# Side-chain changes at the interface of a nanobody and an N-acetyltransferase

A leucine on a strand of the target, an N-acetyltransferase from Bacilli, was the focus of the site, with nanobody framework and loop residues gathered around it. All structures and binding outcomes described here were predicted by computation, and none came from an experiment.

Target sequence: MEFKFVELGGDAFAFRYDENGKMLAEITWTILGDVMVMDHTYVSPDLRGQGVAKKILDRAADYAREQDLKMEPVCSYVVTAFERYKEYEDVKV

Starting nanobody (VHH) sequence: QVQLVESGGGLVQAGGSLRLSCAASGSVLSRYPVGWYRQAPGKQRELVAAIFTDGYLQYADSVKGRFTLSRDNAKNTVYLQMNSLKPEDTAVYYCNVKVGGQYWGQGTQVTVSS

Residues were numbered sequentially along each chain, without an antibody numbering scheme. The leucine, target L32, lay against binder Y37 and L47 in the framework, A50 and F52 in CDR2, and K98 in CDR3. In CDR1, binder Y32 and P33 rested on target V74. Around these nonpolar contacts, the binder made polar ones to the acidic target residues D11, D34 and E72.

Each mutant was compared with the parent, meaning the best design up to that point.

## D54->N

The CDR2 change D54->N was predicted to boost binding. The aspartate had sat close to target E72, placing like charges together. Asparagine, similar in size but neutral and able to donate hydrogen bonds, formed one to the backbone of target V93, and neighboring binder T53 now packed against E72. Relief of repulsion and the new bond probably both contributed. This mutant became the parent.

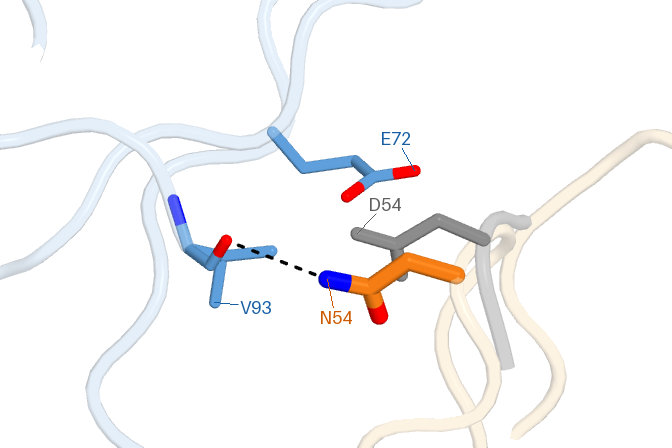
The D54->N site with target E72 and V93, showing the old side chain in gray, the new one in orange and target residues in blue. These views use one predicted model apiece and draw its polar contacts as dashes; the text goes by what most predictions agree on, which may be fewer bonds.

## Q102->H

Q102->H, in CDR3, was disfavored by the calculation. The glutamine had hydrogen-bonded to target D11 and lain against target T30. The mutant could not be placed reliably, so the histidine's contacts were unknown. A shorter, stiffer ring may have been unable to reach D11 as the flexible amide did. Q102 was retained.

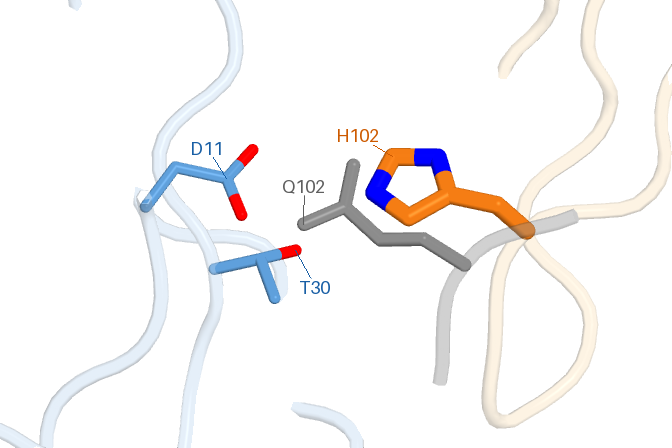
Q102->H shown with target D11 and T30.

## T53->N

With T53->N in CDR2, predicted binding was essentially unchanged. Asparagine reproduced what threonine had done at target E72, including the backbone hydrogen bond, the additional hydrogen bonding and the packing. Either small polar residue appeared adequate for this glutamate, and the parent kept T53.

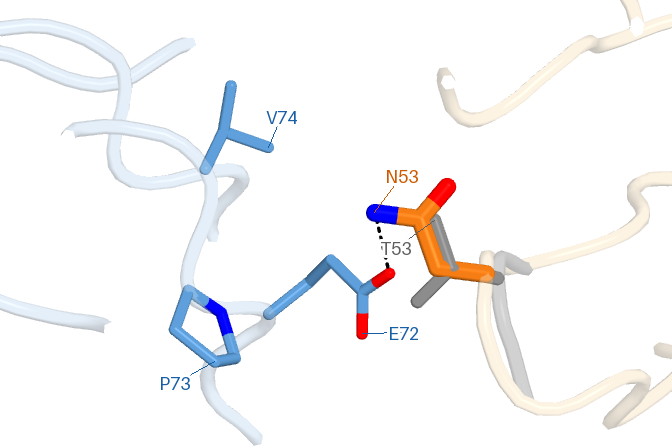
T53->N beside target E72, P73 and V74.

## Q58->K

The Q58->K mutant, altered in CDR2, was predicted to bind more weakly. Glutamine had hydrogen-bonded to both the side chain and the backbone of target D34, a loop residue. Lysine replaced these bonds with a salt bridge to the same aspartate. Although the charges were complementary, the ion pair apparently did not make up for the lost hydrogen bonding, perhaps especially that to the backbone. The change was discarded.

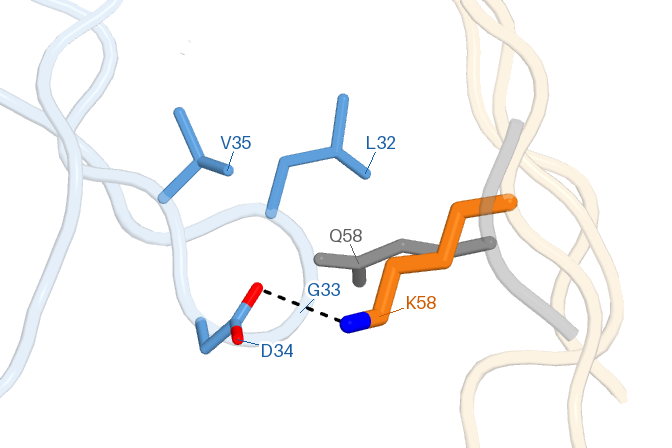
Q58->K and the target segment L32, G33, D34 and V35.

## A50->V

A50->V was predicted to destabilize the complex severely. This CDR2 alanine had packed directly against target L32, and no dependable binding geometry emerged with valine. Because other binder side chains already surrounded the leucine, the likeliest inference was that a branched residue did not fit, however suitable its nonpolar chemistry. Alanine stayed.

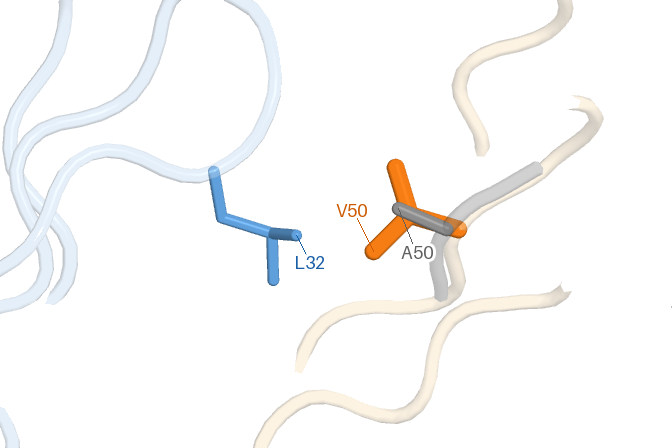
A50->V next to target L32.

## F52->W

The calculation strongly disfavored F52->W in CDR2. The phenylalanine ring had lain across target L32, V35 and E72, bridging neighboring parts of the site. The tryptophan mutant gave no trustworthy arrangement from which to read contacts. Its larger ring system may have overfilled the space, and the parent kept F52.

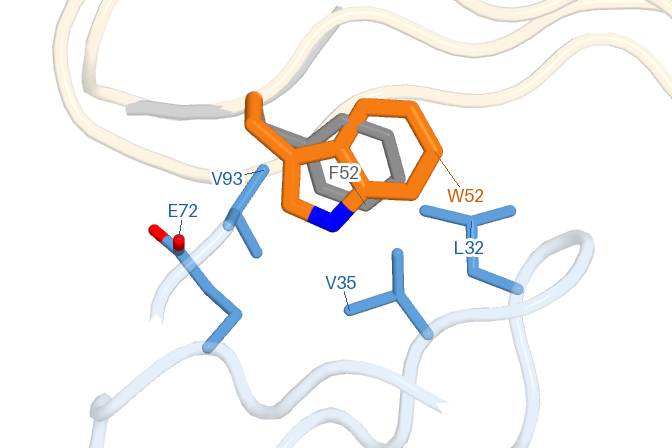
F52->W among target L32, V35, E72 and V93.

## G100->H

In CDR3, G100->H was predicted to stabilize the complex. Glycine had only grazed target D39, whereas histidine hydrogen-bonded to the D39 backbone and packed against target V74. A ring offering both polar atoms and a flat face seemed suited to this mixed surface, and its gains apparently outweighed the loss of contact between binder P33 and target V37. The mutant was adopted as the parent.

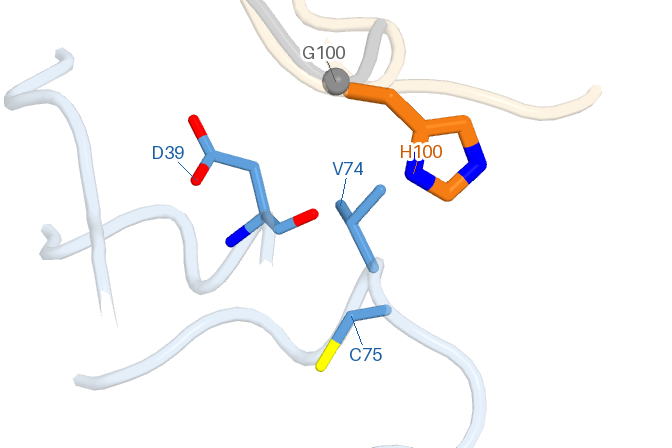
G100->H with target D39, V74 and C75.

## K98->R

K98->R, also in CDR3, was predicted to boost binding greatly. Lysine had formed a salt bridge with target D11 and packed along target T30, L32 and V37. Arginine kept the salt bridge and the L32 contact, and added hydrogen bonds to T30 and to the backbone of target I31. Binder P33 also regained its contact with V37.

The broad guanidinium group of arginine can donate hydrogen bonds in several directions at once, which probably let it engage the acidic residue and the adjacent strand together. The parent now carried N54, H100 and R98.

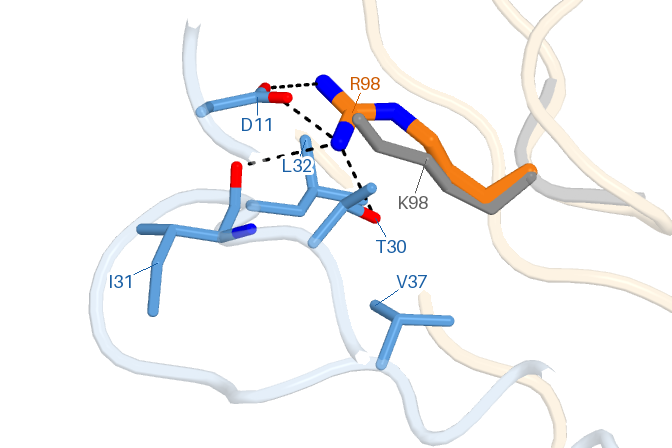
K98->R facing target D11, T30, I31, L32 and V37.

## R98->W

The R98->W mutant was predicted to bind far more weakly. Tryptophan packed against target T30 and V37 but lacked the arginine's salt bridge, hydrogen bonds and L32 contact. Elsewhere in the binder, Q102 lost its bond to target D11 and P33 lost contact with V37. A large ring seemed a poor substitute for a charged hydrogen-bond donor, and R98 was kept.

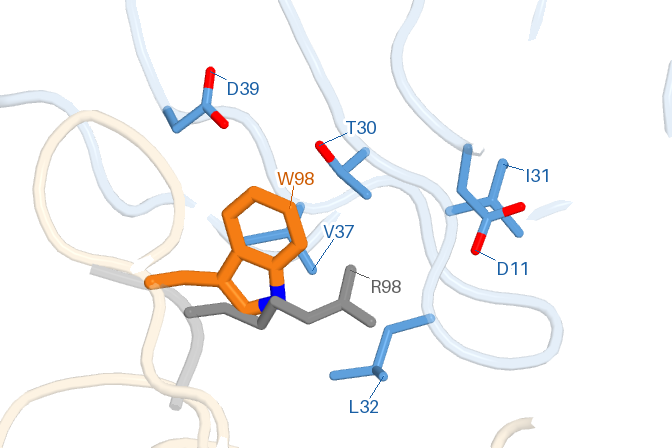
R98->W with target D11, T30, I31, L32, V37 and D39.

## R98->S

R98->S was likewise predicted to diminish binding sharply. Serine, polar but short, made none of the arginine's contacts and merely brushed target V37. Binder Q102 came to rest against target T30 but again lost its bond to D11, and binder F52 lost a contact with target V93. Polarity without reach or charge appeared insufficient, so the parent stood.

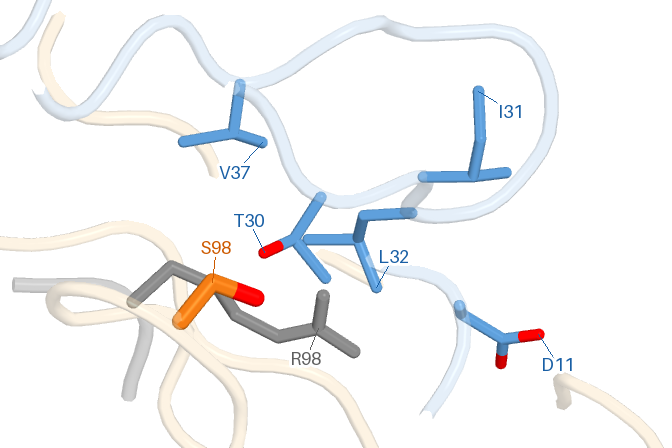
R98->S shown against target D11, T30, I31, L32 and V37.

## Y32->A + R98->F + G101->R

The combination Y32->A + R98->F + G101->R was heavily disfavored by the calculation. In CDR1, alanine gave up the tyrosine's packing on target V74. In CDR3, phenylalanine lay against target T30, L32 and V37 without the arginine's polar bonds, and R101 found no lasting partner where glycine had skimmed target D39. The contacts of binder P33 with V37 and binder Q102 with D11 also disappeared.

The loss resembled that of the earlier R98 replacements, but it could not be assigned to any one change. None was carried forward.

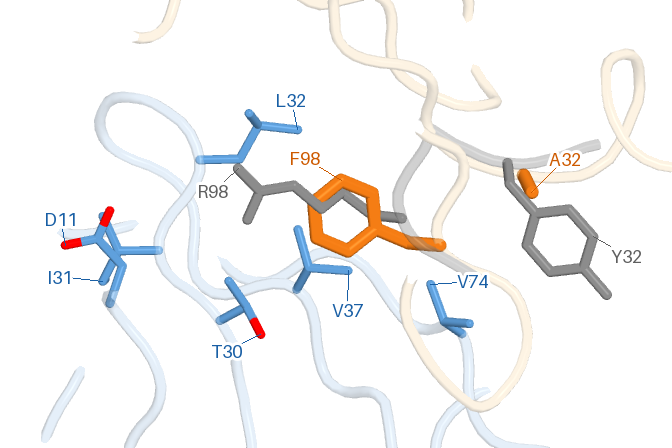
R98->F and Y32->A with target D11, T30, I31, L32, V37 and V74.

## R98->Y

For R98->Y, the prediction was a large drop in binding. Tyrosine packed against target T30, L32 and V37, much as lysine once had, but its hydroxyl replaced none of the arginine's polar bonds. Binder Q102 again let go of target D11. Every uncharged residue at position 98 had thus coincided with loss of that neighboring bond, suggesting that a cation here helped hold CDR3 against D11. Arginine remained.

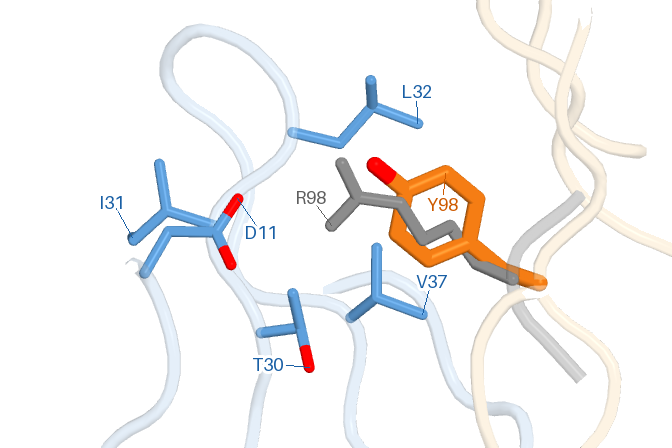
R98->Y near target D11, T30, I31, L32 and V37.

## Y56->R + R98->K + H100->N

Together, Y56->R + R98->K + H100->N were predicted to destabilize the complex markedly. In CDR2, R56 packed against target V93 as tyrosine had. K98 preserved the salt bridge to target D11 and the bond to the I31 backbone, but not the hydrogen bond to T30. N100 made only marginal contact with target D39, as did H100 in the model of this parent. Binder G101 gained a backbone hydrogen bond to D39, while binder P33 lost target V37.

The outcome agreed with the earlier advantage of arginine over lysine, although the other changes may have contributed. The mutant was set aside.

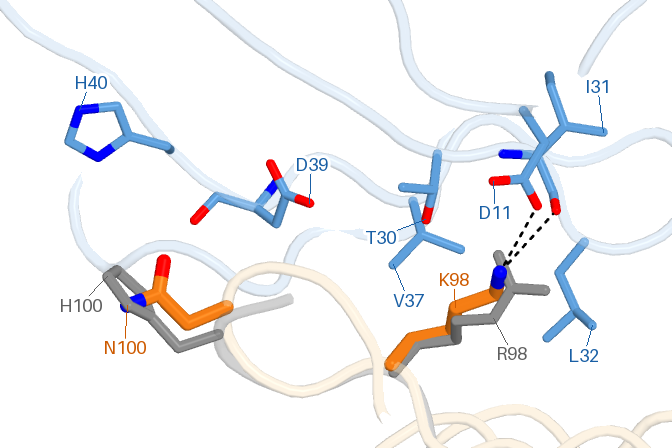
R98->K and H100->N with target D11, T30, I31, L32, V37, D39 and H40.

## F52->I

F52->I was predicted to diminish binding substantially. Isoleucine still touched target E72 and V93 but no longer reached L32 or V35. Binder T53 lost its backbone hydrogen bond to E72, and a new bond from binder Q58 to the L32 backbone evidently did not compensate. Taken with the tryptophan result, this suggested that the site needed a flat ring of about phenylalanine's size. F52 was retained.

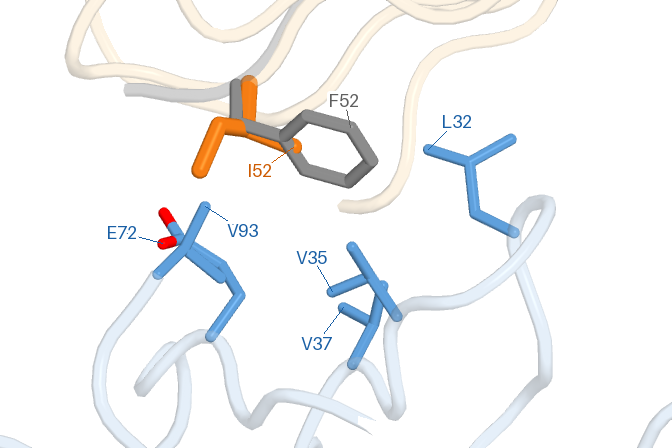
F52->I among target L32, V35, V37, E72 and V93.

## Y56->I

Y56->I left predicted binding about where it had been. Isoleucine did not maintain the tyrosine's contact with target V93, while binder H100 picked up packing against target C75. Either the contact made by Y56 was worth little or the gain elsewhere offset it. The parent was unchanged.

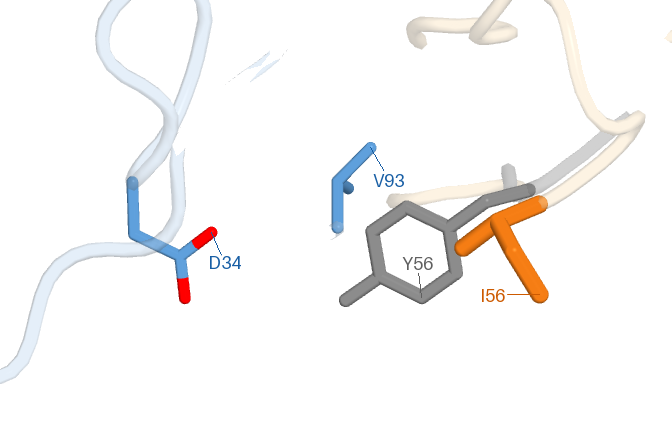
Y56->I with target D34 and V93.

## Y56->W

The calculation neither favored nor disfavored Y56->W. Tryptophan packed against target V93 just as tyrosine had. Binder R98 added a contact with target V37, and binder T53 lost its backbone hydrogen bond to E72. Since both a smaller and a larger residue were tolerated, position 56 appeared to be peripheral, and tyrosine was kept.

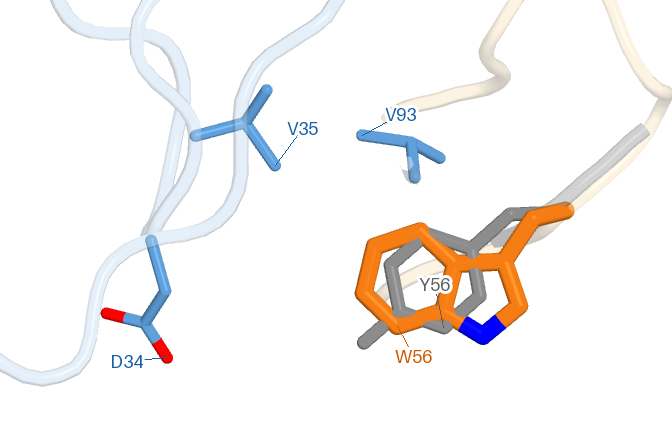
Y56->W beside target D34, V35 and V93.

## R31->K + Q58->E + V99->G

The mutant R31->K + Q58->E + V99->G was predicted to bind more tightly. Position 31 in CDR1 had no persistent target contact with either residue. In CDR2, E58 kept the hydrogen bond to the backbone of target D34 and packed against G33 and D34, but exchanged the side-chain hydrogen bond for a close approach of like charges. In CDR3, G99 lightly touched target D39 and V74, where valine had made no steady contact. Binder R98 gained packing on target V37, whereas binder P33 lost V74 and T53 lost its backbone bond to E72.

These mixed contacts did not clearly explain the gain, and no change was tested alone. Glycine may have let CDR3 settle closer to the target, or the packing of E58 may have outweighed its repulsion. All three changes were carried forward.

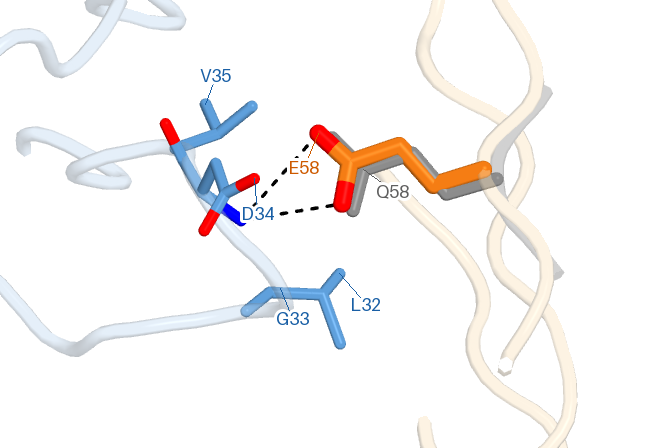
Q58->E and target L32, G33, D34 and V35.

## The resulting design

The best design overall carried R31->K + D54->N + Q58->E + K98->R + V99->G + G100->H. It was predicted to bind far more tightly than the starting nanobody, and its interface was modeled with confidence.

Final sequence: QVQLVESGGGLVQAGGSLRLSCAASGSVLSKYPVGWYRQAPGKQRELVAAIFTNGYLEYADSVKGRFTLSRDNAKNTVYLQMNSLKPEDTAVYYCNVRGHGQYWGQGTQVTVSS

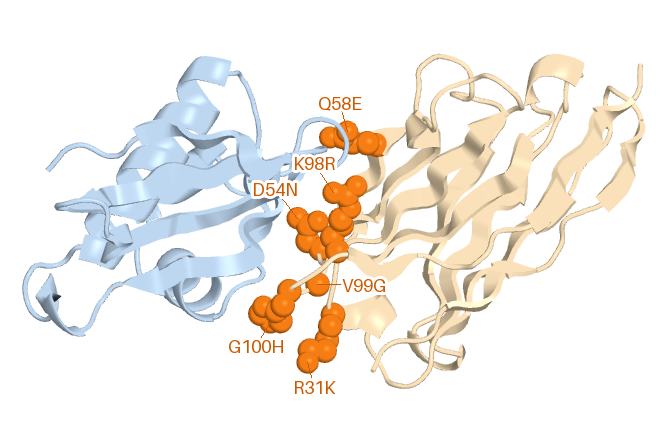
The whole final complex, with the target in pale blue, the binder in pale orange and side chains that differ from the start as orange spheres.

## What the predictions favored at this site

The predictions favored a close nonpolar fit around target L32, supplied by binder Y37, L47, A50 and F52. Alanine was preferred to valine at position 50, and phenylalanine to both tryptophan and isoleucine at position 52. The framework residues were never varied.

The other main anchor was binder position 98, where the calculation favored arginine, a long cation able to pair with target D11 while hydrogen-bonding to T30 and the I31 backbone. Lysine was much less effective, and aromatic residues or serine were the choices to avoid. Nearby, glutamine was preferred to histidine at position 102 as a further partner for D11, and histidine to glycine at position 100, beside target D39 and V74.

Near target E72, the predictions favored neutral polar residues: threonine or asparagine at binder position 53, and asparagine in place of aspartate at 54. Position 56 tolerated varied hydrophobic side chains. At position 58, the better designs had glutamine or glutamate bonded to the backbone of target D34, and lysine was disfavored despite its salt bridge. Charge complementarity alone was therefore an unreliable guide, and the predictions most often favored side chains that fitted the available space and could also hydrogen-bond to the target backbone.